Side-chain substitutions in a minibinder against a SpoU methyltransferase

A protein surface that mixes oily side chains with charged ones poses a double problem: a binder must cover the former without stranding the latter away from water. Such a site was examined here on a tRNA/rRNA methyltransferase (SpoU) from Geovibrionaceae, using a sequence that may represent one domain of the protein. All structures, and every gain, loss or neutral effect reported, were estimated by computation and not measured.

Target sequence: MKGVNVLLSRLEGPVNLGFIARAMANTGFSSLSYTGTVPYNHEDALKFAVHASDILENAYHPETFEELISTSDVVIGFTPRSPFSTNNLPYEELKDFVSETVSTGLKVGLLFGNEASGLNNKELSACAHRVSLPTSADYISMNLAQAVLVSLWQIKDIEPDKEAEAEYADRNTIGTLLQRIKDHLELIEYFNDQNPDHIWKEIRQMIESKRLTKREAELMLSVFGKSISRYSYLLNKIKK

Starting design: RRRRRSEEEEEKEEQLKEVRKEYIPYSFIIIIALFLVLFSDGGGGPSDREKALEAFEKESDKELEEFVEEAEDIIS

Predicted structure:
Amino acid sequence: MKGVNVLLSRLEGPVNLGFIARAMANTGFSSLSYTGTVPYNHEDALKFAVHASDILENAYHPETFEELISTSDVVIGFTPRSPFSTNNLPYEELKDFVSETVSTGLKVGLLFGNEASGLNNKELSACAHRVSLPTSADYISMNLAQAVLVSLWQIKDIEPDKEAEAEYADRNTIGTLLQRIKDHLELIEYFNDQNPDHIWKEIRQMIESKRLTKREAELMLSVFGKSISRYSYLLNKIKK
Amino acid sequence: RRRRRSEEEEEKEEQLKEVRKEYIPYSFIIIIALFLVLFSDGGGGPSDREKALEAFEKESDKELEEFVEEAEDIIS
């Protein structure tokens, strides 16, 4: 399945790595990236991957979280926690969201945390969306390989390039927009002395969760760009 | 002589304060309008949001020009 990347942050278990590669092969996915100390050729990883060893051999194994997510335009974090954030994506909507996004040529990263702790708050703050996998009330937790398989099974029948009517803004465009909004908020001293990073994080997540089109992002960039440019010109005129 | 240079610097600092004082209300209007567009549950989807953002840009241009006019009066 092109356009979908499986991302594993701080992977600890070679058995899980093998099971995940196997789950990917069984559901038609091949793009694996992970951080952590487990080498792709670990004896147990290869053993439990069975026929999927090529997925391990072709995996991207960077050292940093930033490198891990850099190959994806939209990152969806999978967590059992129910966030209060505006970026929650219901599991039932996952298939349609991924299908639409990949149909526009963007790459979707499905991000899973390590076996012991899942995704931490720093990793979750980098996600455009969060998904909680459905479980019965009697089974609250799910191991990593199970979580990956369930997520991939939900989306395995996506038909990309079908009905691609919108062009969405890429990561770089959204990053530029966020920086301009942040600069604007700083100019008006919107952030108080307490918890400015928390407030900015919520604003950033809200904007990222809207999945802006190229046109929408251009309109917002124009507003903030013109504002900052004219303000700066006036300040320079006074200083002359 | 030395006093006149200090008075000129004070005048420039006062103009900077007055221009910033005019910029702040404009900036709050723009930020609030942006969040109202993004938070609206009444939008039917990306097409409706795009129309709202086009209106937002048009109104923003109007507010920016009003700010610039006020700031030019302060400077002049």

The 76-residue minibinder met the target with two helices. The first ran across target I238, Y231, I188 and F224, and the second followed the target stretch from R215 to I238. Each mutant was made from, and compared with, the best design so far, called the working design. All substitutions were in the binder, and all residues numbered above 76 belong to the target.

With S60W and E72Y, both in the second helix, the binder was predicted to hold the target far less firmly. W60 retained the serine's contact with target V223 and added a hydrogen bond to S227. Y72 rested against target K237 but lacked the glutamate's salt bridge to it and its packing on L234. In the first helix, the hydrogen bonds from R20 to the target L187 backbone and from Y23 to S227 disappeared. Either the added bulk or the lost charge could have been responsible.

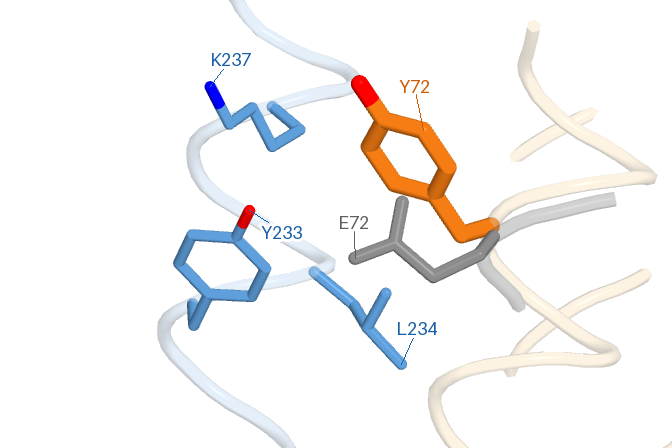
E72Y beside target Y233, L234 and K237, with the old side chain in gray, the new one in orange and target residues in blue. The close-ups each come from a single predicted structure, whose polar contacts are dashed; the text follows the consensus of the predictions, so the two can differ.

Binding appeared likely to be much poorer when E57P was made. E57 had lain against target L219 and V223 while hydrogen bonding to S222, and the mutant could not be placed on the target with confidence. Proline lacks the amide hydrogen that a helix requires, so it may have distorted the second helix as well as removing these contacts.

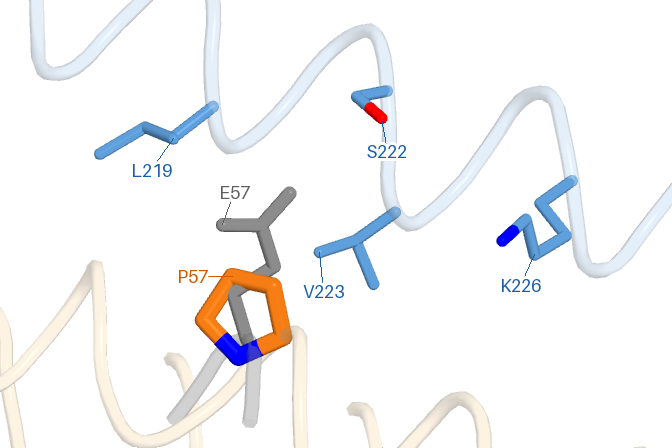
E57P with target L219, S222, V223 and K226.

The L64I mutant was computed to bind less tightly than the working design. Leucine, in the second helix, had touched target K226, S227 and R230. Isoleucine no longer reached K226, and the hydrogen bond from binder Y26 to S227 was lost. As the two side chains are isomers, shape was the probable cause, with branching next to the backbone suiting this position less well.

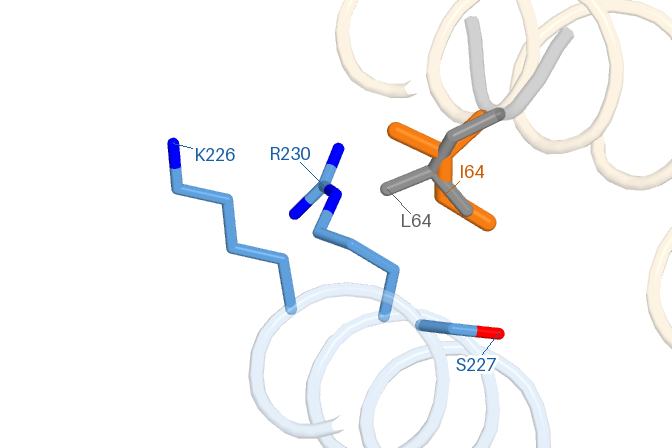
L64I with target K226, S227 and R230.

In the E72I mutant, the modelled interaction was greatly weakened. The salt bridge to target K237 was gone, the isoleucine only grazed L234, and binder Y26 again lost its hydrogen bond to S227. Together with the earlier tyrosine, this suggested that a nonpolar surface was a poor exchange for a negative charge beside the target lysine.

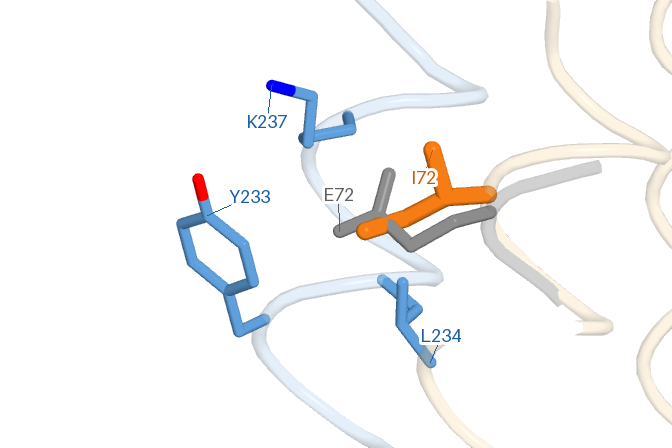
E72I with target Y233, L234 and K237.

Introducing I30S into the first helix was expected to make binding much weaker. I30 had packed against target F224, and the serine mutant yielded no reliable binding arrangement. A small polar side chain would cover an aromatic ring poorly and might also loosen the binder's own core, although there was no structure dependable enough to distinguish these effects.

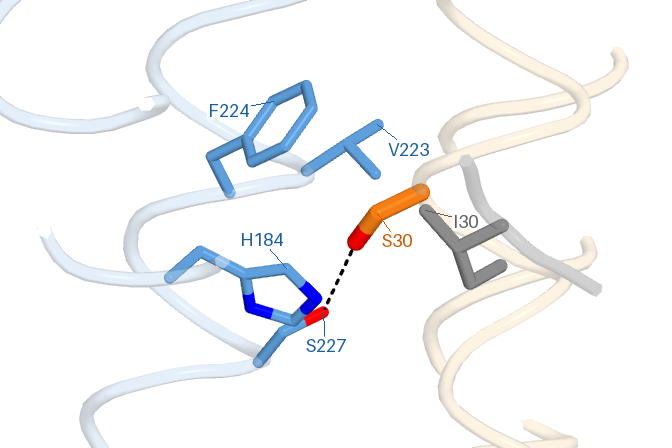
I30S with target H184, V223, F224 and S227.

With F28L and E50T, the binder held the target more firmly in the prediction. L28, in the first helix, touched target I188 as the phenylalanine had. In the second helix, T50 gave up contact with target R215, kept the backbone hydrogen bond to E216 and formed an additional hydrogen bond with that residue. Replacing an acid beside another acid with a neutral hydrogen-bond donor was chemically reasonable, but the gain could not be assigned to either substitution alone. Both entered the working design.

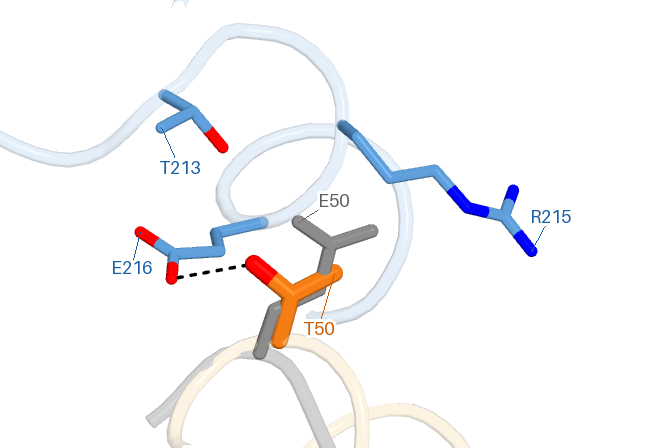
E50T with target T213, R215 and E216.

When R20F and Y23E were made in the first helix, the expected binding was far poorer. R20 had formed a salt bridge with target E189 and a hydrogen bond to the L187 backbone. Y23 had hydrogen bonded to target H184 and S227 while lying against L187, I188 and Y231. In the mutant, the binder shifted, F20 occupied much of the tyrosine's former site, and E23 found no stable partner. The relocated ring apparently could not compensate for the lost polar bonds and for a charge placed near a largely nonpolar patch.

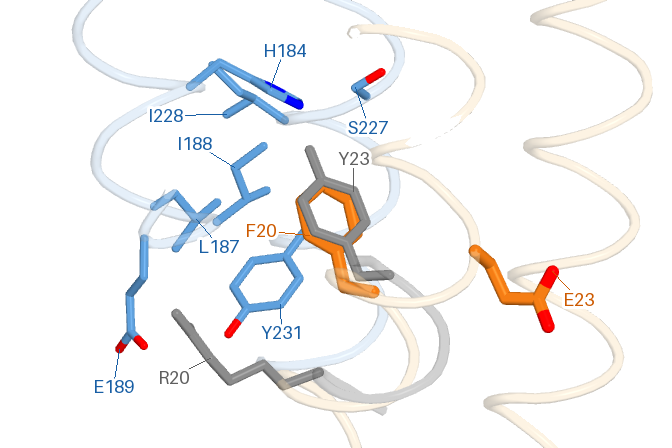
R20F and Y23E with target H184, L187, I188, E189, S227, I228 and Y231.

The mutant carrying Y23F and E57Q was predicted to bind about as tightly as the working design, and was not adopted. F23 lost the tyrosine's hydrogen bonds but packed against target H184, I188 and Y231. Q57 kept the contacts with target L219, V223 and S222, though not the salt bridge that E57 made to K226 in the working design. This suggested that the ring at position 23 mattered more than its hydroxyl, and that the charge at position 57 was dispensable.

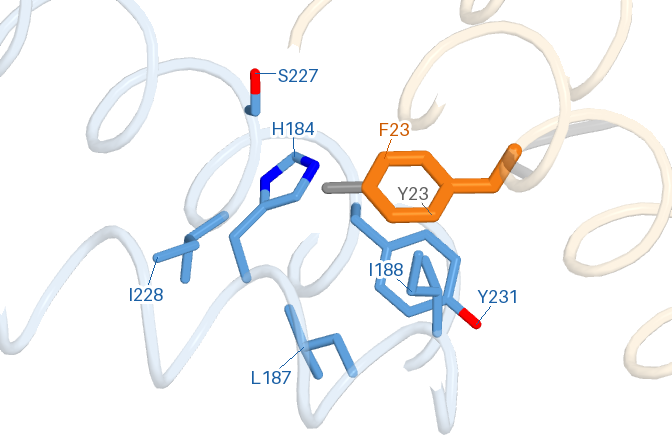
Y23F with target H184, L187, I188, S227, I228 and Y231.

In the mutant combining L16F and L34E, both in the first helix, the computed interaction was weakened. F16 stayed on target L235 and I238 but lost the leucine's contact with K239. E34 still lay against target M220 and F224, neither of which could pair with its charge, and binder Y26 and S27 lost hydrogen bonds to the target. The cost of withdrawing a carboxylate from water was a plausible explanation, although F16 may have contributed.

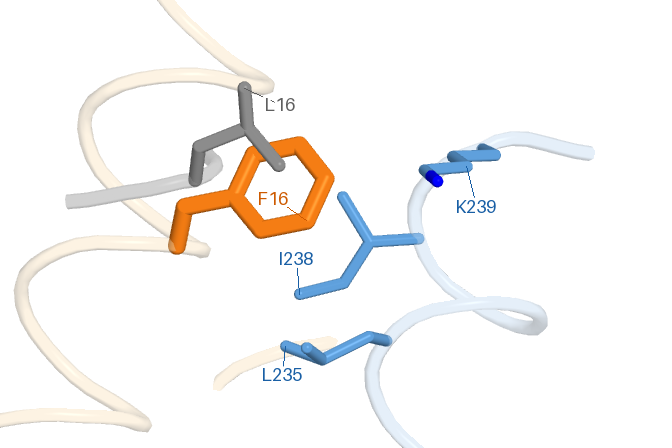
L16F with target L235, I238 and K239.

Adding L64F was expected to weaken binding greatly. The phenylalanine retained target S227 but lost K226 and R230. Binder Y26 parted from S227, and binder R49 came close to the like charge of target K210. The rigid ring seemed to fit poorly where leucine had sat, with consequences elsewhere along the interface.

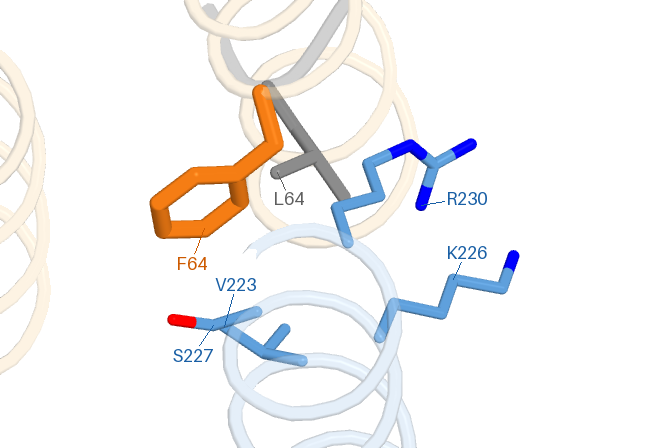
L64F with target V223, K226, S227 and R230.

With F56W, the binder was predicted to grip the target more firmly. The phenylalanine in the second helix had touched only target V223, whereas tryptophan also reached M220 and F224. The larger ring system probably covered more of this nonpolar patch, outweighing the loss of the hydrogen bond from binder E57 to S222. F56W joined F28L and E50T in the working design.

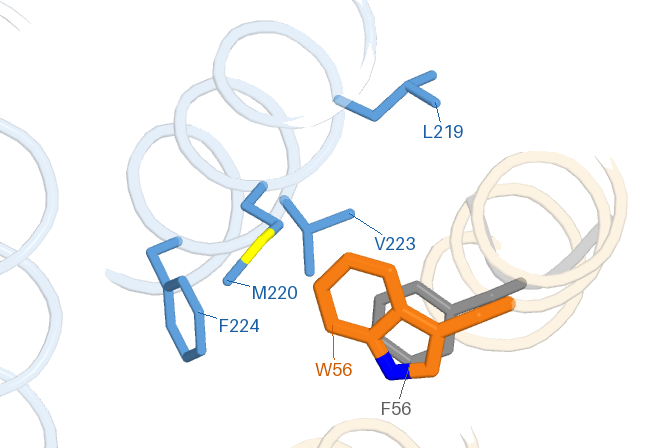
F56W with target L219, M220, V223 and F224.

When L64F and E72D were made on this background, binding was likely to be poorer. L64 now touched target K226 and S227, and F64 exchanged K226 for R230. D72 preserved the salt bridge to target K237 despite its shorter side chain, which made position 64 the more likely source of the loss.

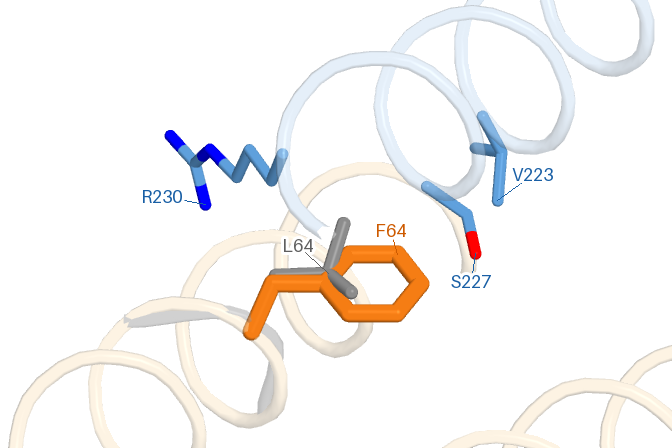
L64F, with the old binder laid onto the new pose, beside target V223, S227 and R230.

The mutant carrying I24A and L64F was also computed to bind less tightly than the working design. In the first helix, A24 remained in contact with target I188, though with less surface to offer than isoleucine. F64 again traded K226 for R230, and binder D61 gained a salt bridge to R230. The effect of the alanine could not be separated from that of the ring.

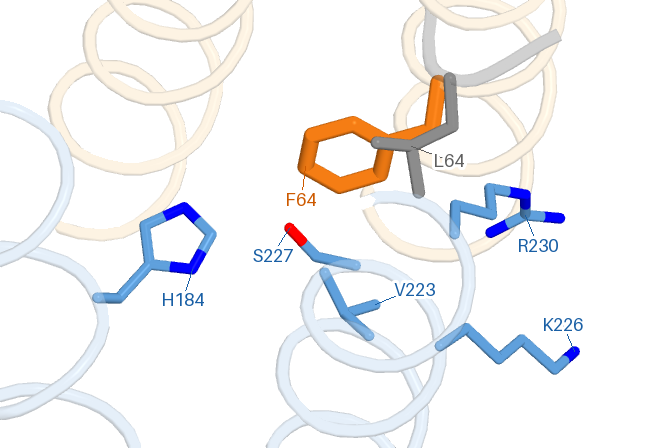
L64F with target H184, V223, K226, S227 and R230.

In the mutant with L64F alone, the modelled interaction was again weakened. The same exchange of K226 for R230 occurred, along with the new salt bridge from D61. Phenylalanine was therefore sufficient to produce a loss without E72D or I24A. Neither replacement tried at position 64 had kept the contact with target K226, consistent with a preference for the shape of leucine.

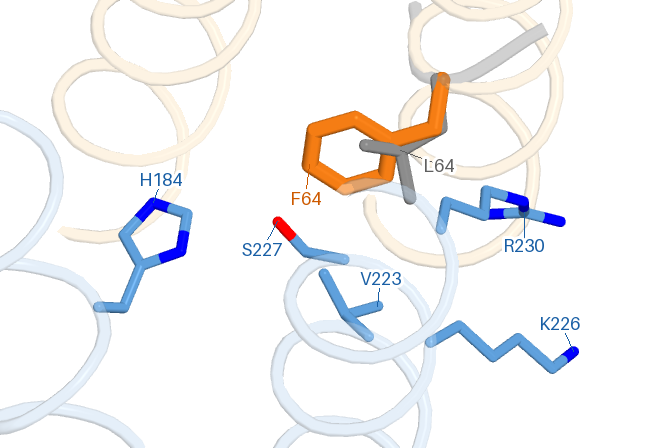
L64F on its own, with target H184, V223, K226, S227 and R230.

Adding E57K and D61F to the second helix was expected to leave binding essentially unchanged, and the pair was not kept. Both acids had formed salt bridges with target K226. K57 still lay along target L219 and V223 and hydrogen bonded to S222, while F61 packed against S222, V223 and K226. Either the new contacts offset the lost charge pairs, or those pairs had contributed little.

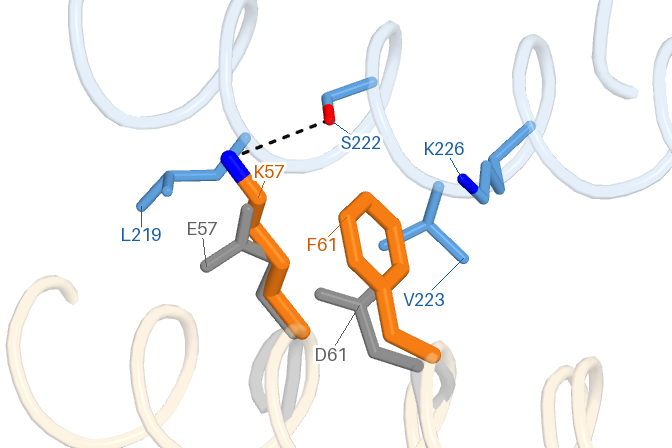
E57K and D61F with target L219, S222, V223 and K226.

With T50E and W56F, which restored two starting residues, the predicted hold on the target was less firm. E50 regained target R215 but lost the hydrogen bonds to E216, and F56 withdrew from M220 and F224 to touch only V223. This agreed with the earlier gain from tryptophan, but did not establish the separate value of threonine.

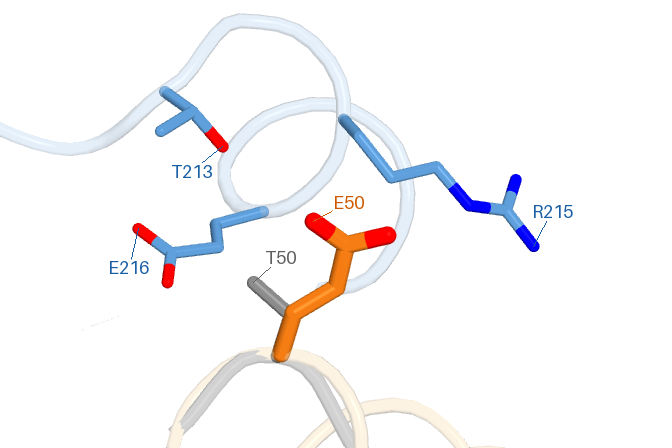
T50E with target T213, R215 and E216.

When P46V was made in the second helix, the expected binding was comparable, and the working design was retained. Proline had only brushed target E216, and valine made similarly faint contact with Y168, T213 and E216. The position appeared too peripheral for this exchange to matter.

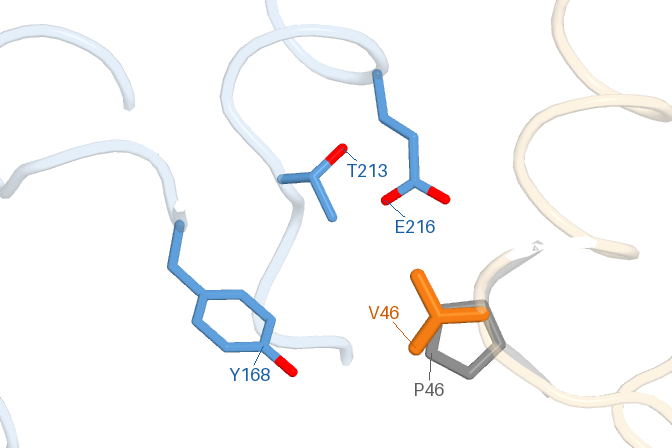
P46V with target Y168, T213 and E216.

The best design overall thus carried F28L, E50T and F56W. It was predicted to bind far better than the starting design, and its interface was modelled with confidence.

Final design: RRRRRSEEEEEKEEQLKEVRKEYIPYSLIIIIALFLVLFSDGGGGPSDRTKALEAWEKESDKELEEFVEEAEDIIS

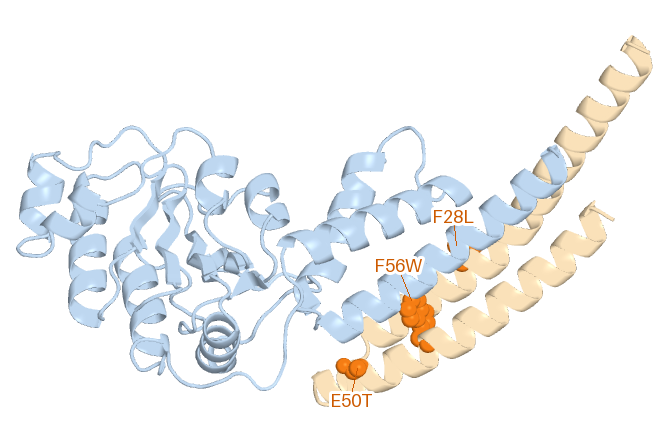
The final complex, with the target in pale blue, the binder in pale orange and the side chains that differ from the start as orange spheres.

Taken together, the predictions favored nonpolar cover for the target patch formed by M220, V223 and F224. Tryptophan at binder position 56 gave the clearest individual gain, and the evidence supported keeping isoleucine at 30 and, less directly, leucine at 34. They also favored an aromatic ring at 23 against target I188 and Y231, and leucine at 64 against K226 and S227. Among polar residues, they favored an acid at 72 facing target K237 and, on evidence from paired substitutions only, arginine at 20 facing E189 and threonine at 50 beside E216. Position 46 tolerated valine, and positions 57 and 61 tolerated the loss of their acids in the combinations tried. The changes to avoid, according to the models, were proline at 57, serine at 30, isoleucine or phenylalanine at 64, nonpolar replacements at 72 and, probably, acids at 23 or 34.